# Shaping a minibinder for a hemolysin-type calcium-binding region

The target is a hemolysin-type calcium-binding region from Limnospira, possibly one domain of a larger protein.

Target sequence: MFSDIITQNGLTFAMASPANDFMIVSELPDEQIARLSSPGLPQAIALLPGDDYLVNDAQGRILLGHQGNDTIIGNSGNDTIYGGQNDDYLNGGSGDDLLFGNRGNDTIYGGSGNDTIYGGVGNDWIVGGSGNNV

Starting binder, 80 residues: SKVIKDNPLDLAEVAKASKTLVDLAVAAAADDPELVKEIEDKFDDFVKKNEKKGSVDAEALADVQDELRKFVFKGMGIPQ

The site spans a row of target strands bearing F13, I62, Y82, F100 and Y118, bordered by loops carrying N9, N102 and R103. The binder lays its first and third helices across this surface and pairs a short strand with target D115 and I117.

All structures and effects on binding here are computed predictions, not measurements. Each trial alters the reference, the best design so far. Replaced residues are the binder's, and their contact partners are the target's.

## Trial 1: A27->N/A62->V

Problem: In the first helix, A27 touches target L11 and hydrogen-bonds through its backbone to N9. In the third, A62 rests against target R103. What does A27->N/A62->V do to predicted affinity?

Solution: It leaves it about the same, so the reference stays. N27 keeps L11 but loses the hydrogen bond, while V62 also reaches target N102, G120 and V121. The gain and loss may cancel.

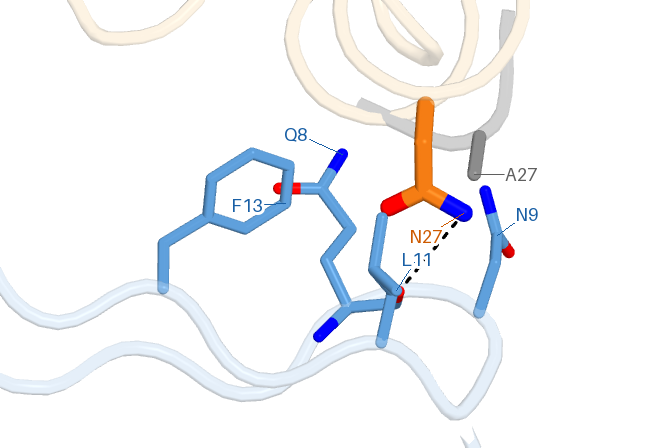
A27->N beside target N9 and L11, with the old side chain gray, the new one orange and target residues blue. These views use one predicted model apiece and draw its polar contacts as dashes; only those that persist from model to model count as bonds in the text.

## Trial 2: L61->M/A62->K

Problem: Third-helix L61 lies against target F100 and Y118, and A62 against R103. Is L61->M/A62->K predicted to hurt or help binding?

Solution: It hurts badly and is discarded. No reliable bound structure emerges. Lysine may repel target R103, or flexible methionine may fit the aromatic rings poorly.

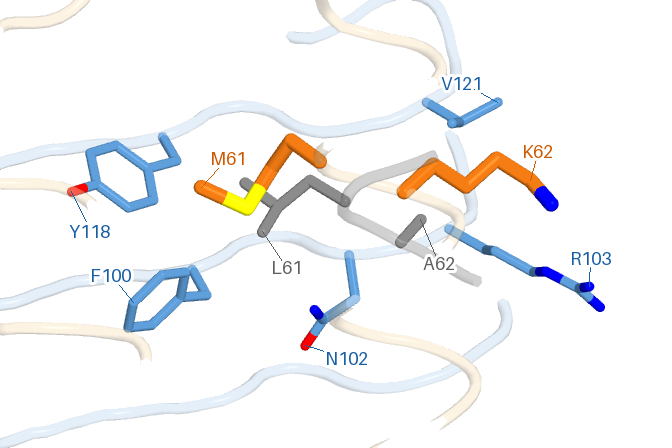
L61->M/A62->K near target F100, R103 and Y118.

## Trial 3: I4->Y/A17->D

Problem: Strand residue I4 touches target I126 and G129, and first-helix A17 touches F100. Is predicted binding tighter or looser after I4->Y/A17->D?

Solution: Tighter, and this becomes the reference. Y4 lies against target T116 and Y118 and makes backbone hydrogen bonds with I117 and G119, as the strand pairing shifts. D17 touches target L98 and hydrogen-bonds to Y118. Engaging that tyrosine from both strand and helix probably helps, though neither replacement is tested alone.

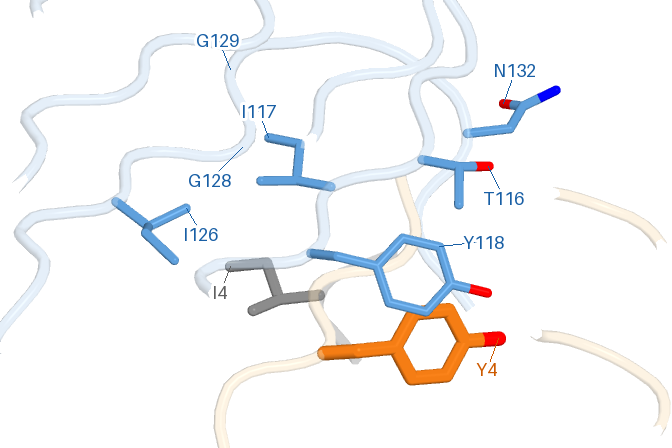
I4->Y near target T116, I117 and Y118.

## Trial 4: L61->W/F73->R

Problem: L61 sits on target F100 and Y118, while F73, further along the helix, meets A46 and H66. How does L61->W/F73->R affect predicted affinity?

Solution: It reduces it sharply, and the reference stands. The binder has no dependable modelled placement. Tryptophan may be too bulky, or arginine may bring charge to a largely nonpolar patch.

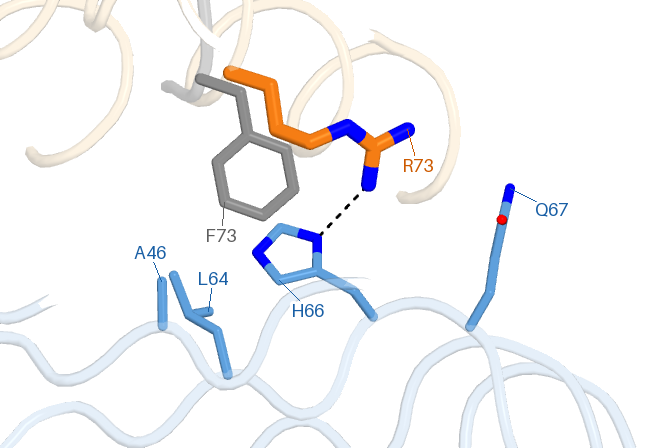
F73->R near target A46, L64 and H66.

## Trial 5: T20->K/A27->K

Problem: In the first helix, T20 contacts target I62 and T80, and the A27 backbone bonds to N9. Say whether T20->K/A27->K should hurt or help modelled binding.

Solution: Neither, so it is not kept. K20 only grazes the target, whereas K27 retains the backbone bond and lies along target N9, G10, L11 and P42. These edge positions may leave room for charged tips to reach water.

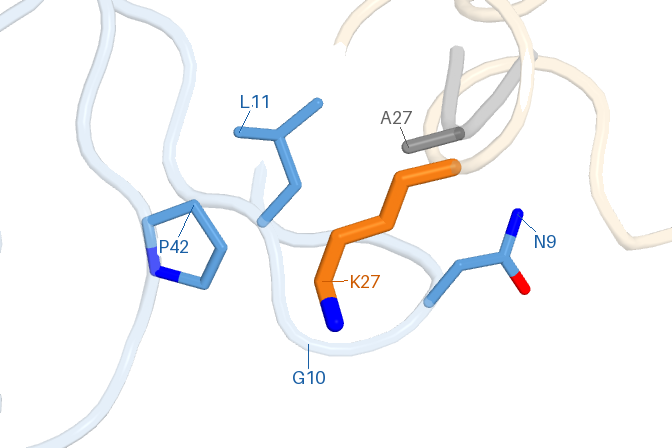
A27->K beside target N9, G10, L11 and P42.

## Trial 6: Q65->E/F73->M

Problem: Third-helix Q65 lies on target Y82 and F100 and hydrogen-bonds to N102. F73 meets target A46 and H66. Tighter or looser predicted binding after Q65->E/F73->M?

Solution: Neither, really, and the reference remains. E65 keeps the N102 bond but leaves the rings, and M73 touches target L48 and H66. Preserving the polar link and a hydrophobic side chain may be enough.

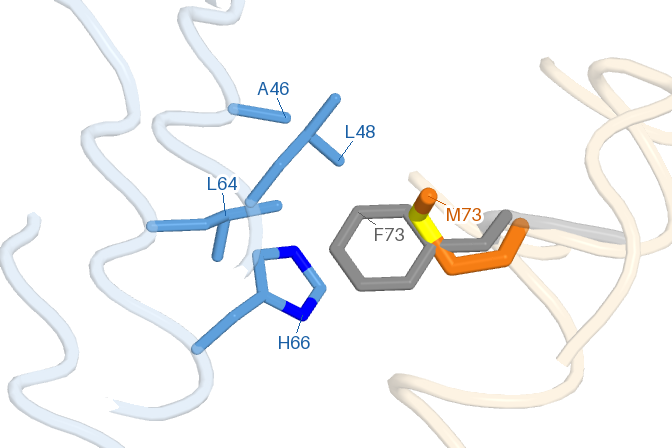
F73->M near target A46, L48 and H66.

## Trial 7: K5->V/E59->D

Problem: Loop residue K5 just brushes target I126. Third-helix E59 forms a salt bridge with target R103 and touches V121. What does K5->V/E59->D do to computed affinity?

Solution: It reduces it, so the pair is dropped. V5 settles on I126, and D59 keeps the salt bridge but loses V121. Binder S1 also loses hydrogen bonds to target N132 and N133. Shorter reach or a disturbed strand end could be responsible.

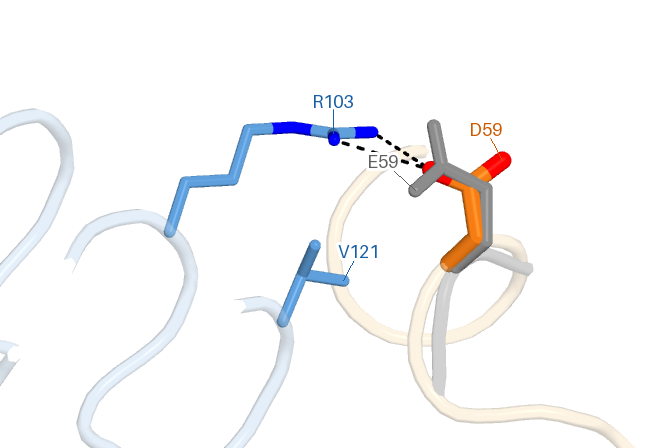
E59->D beside target R103 and V121.

## Trial 8: L24->I/L61->Y

Problem: First-helix L24 nestles among target L11, F13, A44 and I62, and L61 covers F100 and Y118. Is L24->I/L61->Y expected to hurt or help binding?

Solution: It hurts and is set aside. I24 retains only F13 and I62. Y61 keeps both rings, but binder V14 and A58 lose their holds on target Y118 and G120. Leucine's shape may suit either position better.

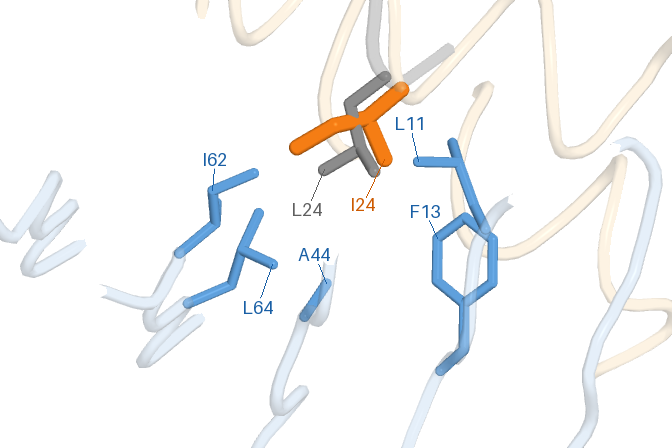
L24->I among target L11, F13, A44 and I62.

## Trial 9: Q65->N/M76->L

Problem: Q65 contacts target Y82, F100 and N102. M76, at the same helix's end, touches target I6, Q8 and F13. Is modelled binding tighter or looser after Q65->N/M76->L?

Solution: Much the same, leaving the reference in place. N65 keeps Y82 and the N102 hydrogen bond, while L76 keeps only F13. The surviving contacts may be the more important ones.

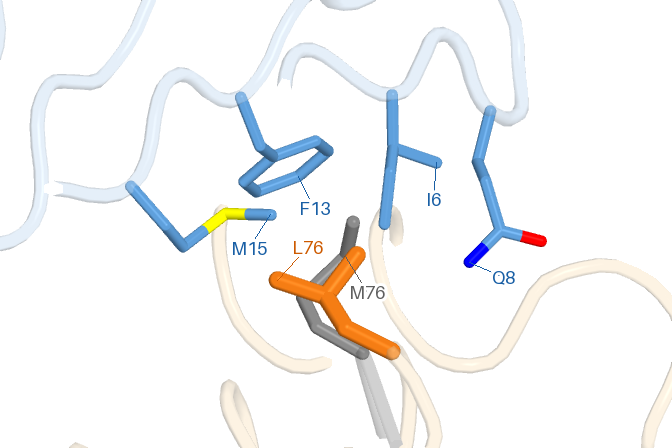
M76->L near target I6, Q8 and F13.

## Trial 10: A27->Q/A62->D

Problem: The A27 backbone bonds to target N9, and A62 rests against target R103. What happens to predicted affinity with A27->Q/A62->D?

Solution: It rises, and both replacements enter the reference. Q27 adds a hydrogen bond to the N9 backbone and touches target L11. D62 stays against R103 and hydrogen-bonds to target N102 and the V121 backbone. These bonds to the loops plausibly outweigh the salt bridge that binder E59 loses.

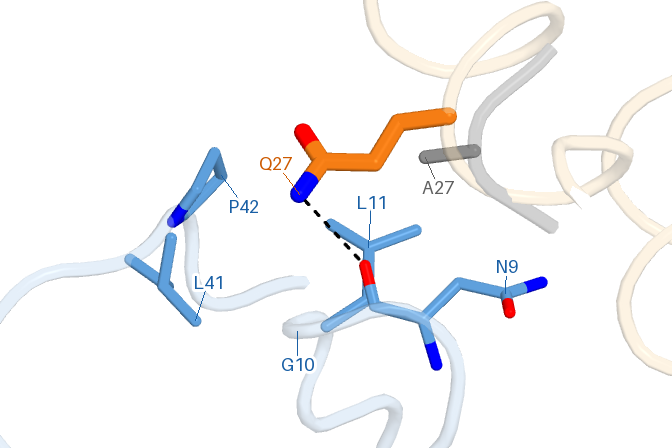
A27->Q beside target N9, G10 and L11.

## Trial 11: D63->I/R69->Y

Problem: On the third helix, D63 forms a salt bridge with target R103, and R69 hydrogen-bonds to N102. Say whether D63->I/R69->Y hurts or helps predicted binding.

Solution: It hurts, so the reference holds. I63 scarcely reaches R103, and Y69 lies on target L64 and Y82 instead of bonding to N102. The new packing probably cannot repay the lost charge pairing.

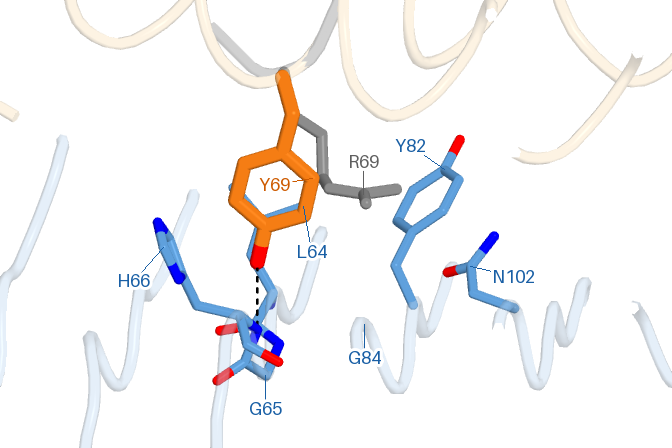
R69->Y near target L64, Y82 and N102.

## Trial 12: V3->Y/D66->G

Problem: Strand residue V3 touches target I117 and I126, while third-helix D66 only skims Q85. Tighter or looser computed binding after V3->Y/D66->G?

Solution: Looser, and neither is kept. Y3 makes a backbone bond with I117 but gives up valine's packing, and G66 has no lasting contact. Tyrosine may disturb the strand pairing, or glycine may weaken the helix.

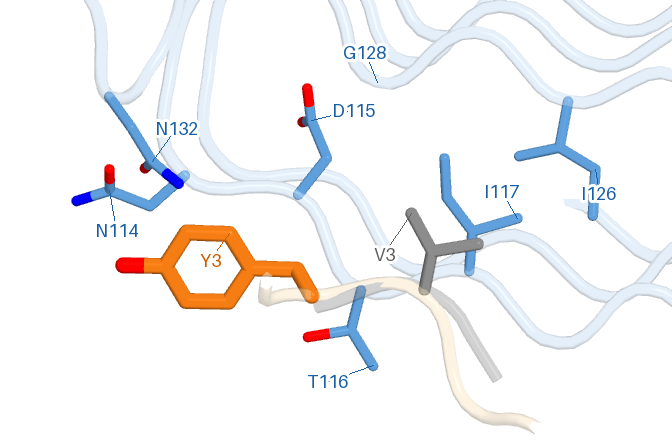
V3->Y near target T116, I117 and I126.

## Trial 13: D62->A/Q65->E

Problem: D62 touches target R103 and hydrogen-bonds to N102 and V121. Q65 meets target Y82, F100 and N102. What does D62->A/Q65->E do to expected affinity?

Solution: It lowers it, and the reference is unchanged. A62 touches only R103, while E65 keeps F100 and the N102 bond. Since Q65->E was tolerated in trial 6, losing aspartate's hydrogen bonds is the likelier cause.

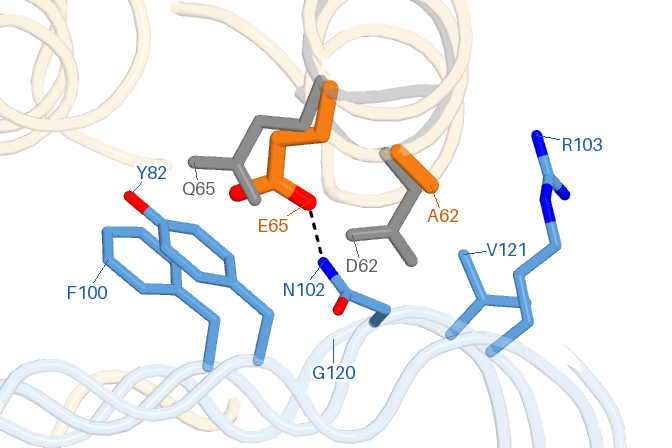
D62->A/Q65->E near target F100, N102, R103 and V121.

## Trial 14: A28->T/Q65->T

Problem: First-helix A28 bonds through its backbone to target N9. Q65 lies on target Y82 and F100 and bonds to N102. Does A28->T/Q65->T hurt or help modelled binding?

Solution: It hurts and goes no further. T28 trades its bond for contact with target L11, and T65 retains only Y82. Binder D62 also loses its N102 bond. Threonine may be too short to reach N102, and its branched shape is less favorable in helices.

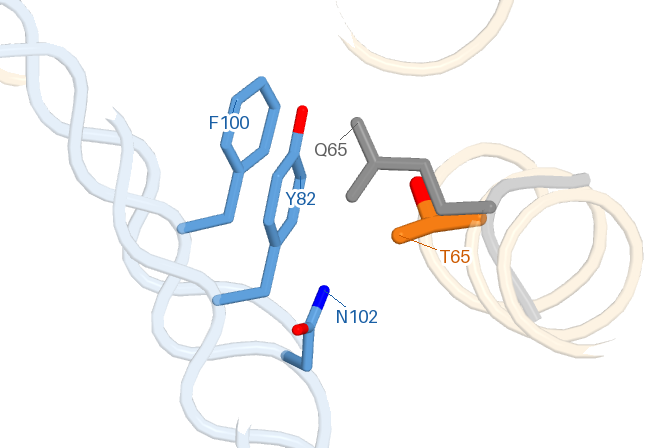
Q65->T near target Y82, F100 and N102.

## Trial 15: D17->N/I78->L

Problem: D17 touches target L98 and hydrogen-bonds to Y118. I78, in the binder's tail, contacts target F13 and M15. Is predicted binding tighter or looser after D17->N/I78->L?

Solution: Far looser, so the reference stays. Both new residues keep the old partners, and their contacts do not explain the drop. Binder E13 does lose a backbone bond to target Y118, and aspartate's charge may matter.

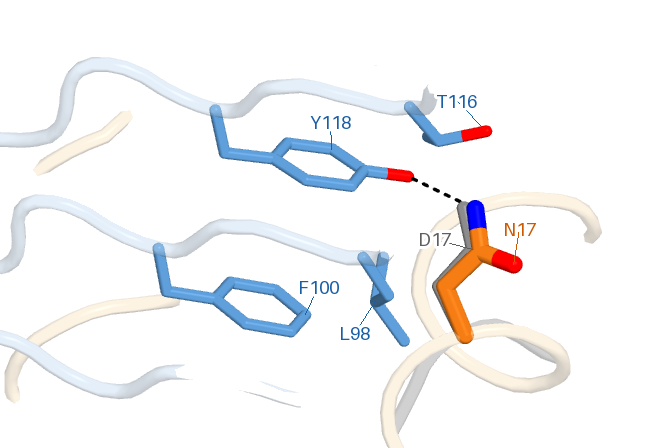
D17->N near target L98 and Y118.

## Trial 16: K2->F/M76->L

Problem: Strand residue K2 pairs its backbone with target D115 and I117 and touches T116. M76 contacts target I6, Q8, L11 and F13. How does K2->F/M76->L change predicted affinity?

Solution: It reduces it greatly and is discarded. F2 abandons that pairing and lies on target I117, I126, G128 and N133, while L76 keeps I6 and F13. M76->L was tolerated in trial 9, so the rearranged strand is the stronger suspect.

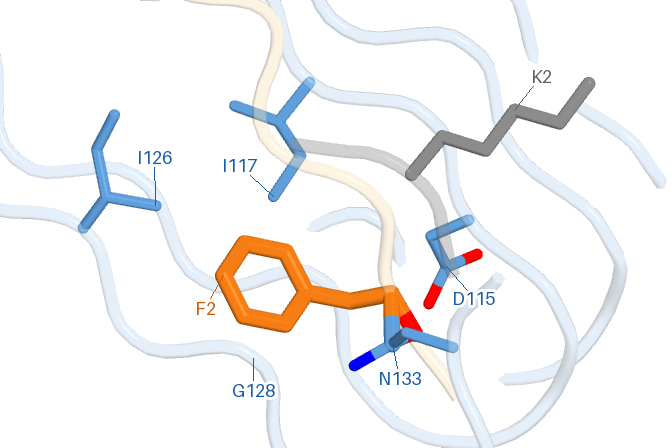
K2->F near target D115, I117 and I126, with the old binder laid onto the new pose.

## Trial 17: Y4->H/A28->E

Problem: Y4 lies against target T116 and Y118 and pairs with I117 and G119. The A28 backbone bonds to target N9. Say whether Y4->H/A28->E is predicted to hurt or help binding.

Solution: It hurts, and the reference remains. Both keep their backbone bonds, but H4 swaps packing against T116 for I117, and the third helix loses contact with target Q8. The smaller ring may fit less well, or position 28 may prefer a small side chain.

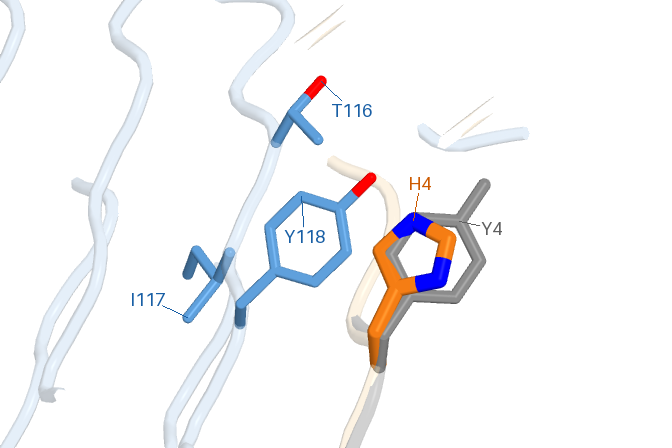
Y4->H beside target T116, I117 and Y118.

## Trial 18: R69->V/I78->L

Problem: R69 hydrogen-bonds to target N102, and I78 touches target F13 and M15. Tighter or looser expected binding after R69->V/I78->L?

Solution: Neither, really, so it is not adopted. V69 merely grazes target H66, while L78 keeps its partners and adds I6. Arginine's bond seems dispensable and leucine acceptable, which points toward D63->I in trial 11 and D17->N in trial 15 as the likelier culprits.

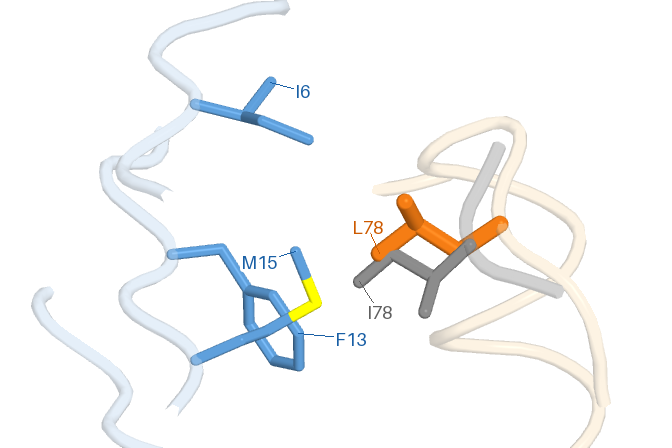
I78->L near target I6, F13 and M15.

## The overall best design

The design from trial 10, carrying I4->Y/A17->D/A27->Q/A62->D, has a confidently modelled interface and is predicted to bind far better than the start.

Final sequence: SKVYKDNPLDLAEVAKDSKTLVDLAVQAAADDPELVKEIEDKFDDFVKKNEKKGSVDAEALDDVQDELRKFVFKGMGIPQ

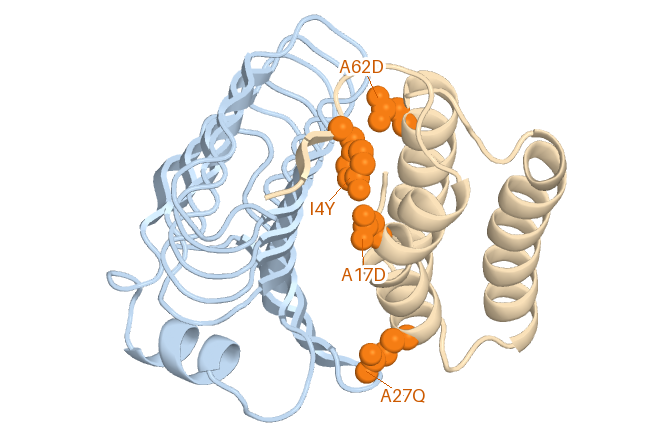
The whole final complex, with the target pale blue, the binder pale orange and side chains that differ from the start as orange spheres.

## What this target wants

The predictions favor a binder strand paired with target D115, I117 and G119, carrying K2, a compact V3 and an aromatic Y4. They also favor an acidic D17 beside target Y118.

Across the hydrophobic face, leucines are favored at binder positions 24 and 61, with nonpolar side chains at 73, 76 and 78. At the loops, the preferred design has Q27 and a small A28 by target N9, acidic D62 and D63 by target R103, and a side chain at 65 that hydrogen-bonds to target N102. Positions 20 and 69 appear more forgiving.

Because replacements come in pairs, individual blame remains an inference. Still, the predictions argue against large rings at binder positions 2 and 3, replacing L61, removing the acids at 17, 62 or 63, and placing lysine beside target R103.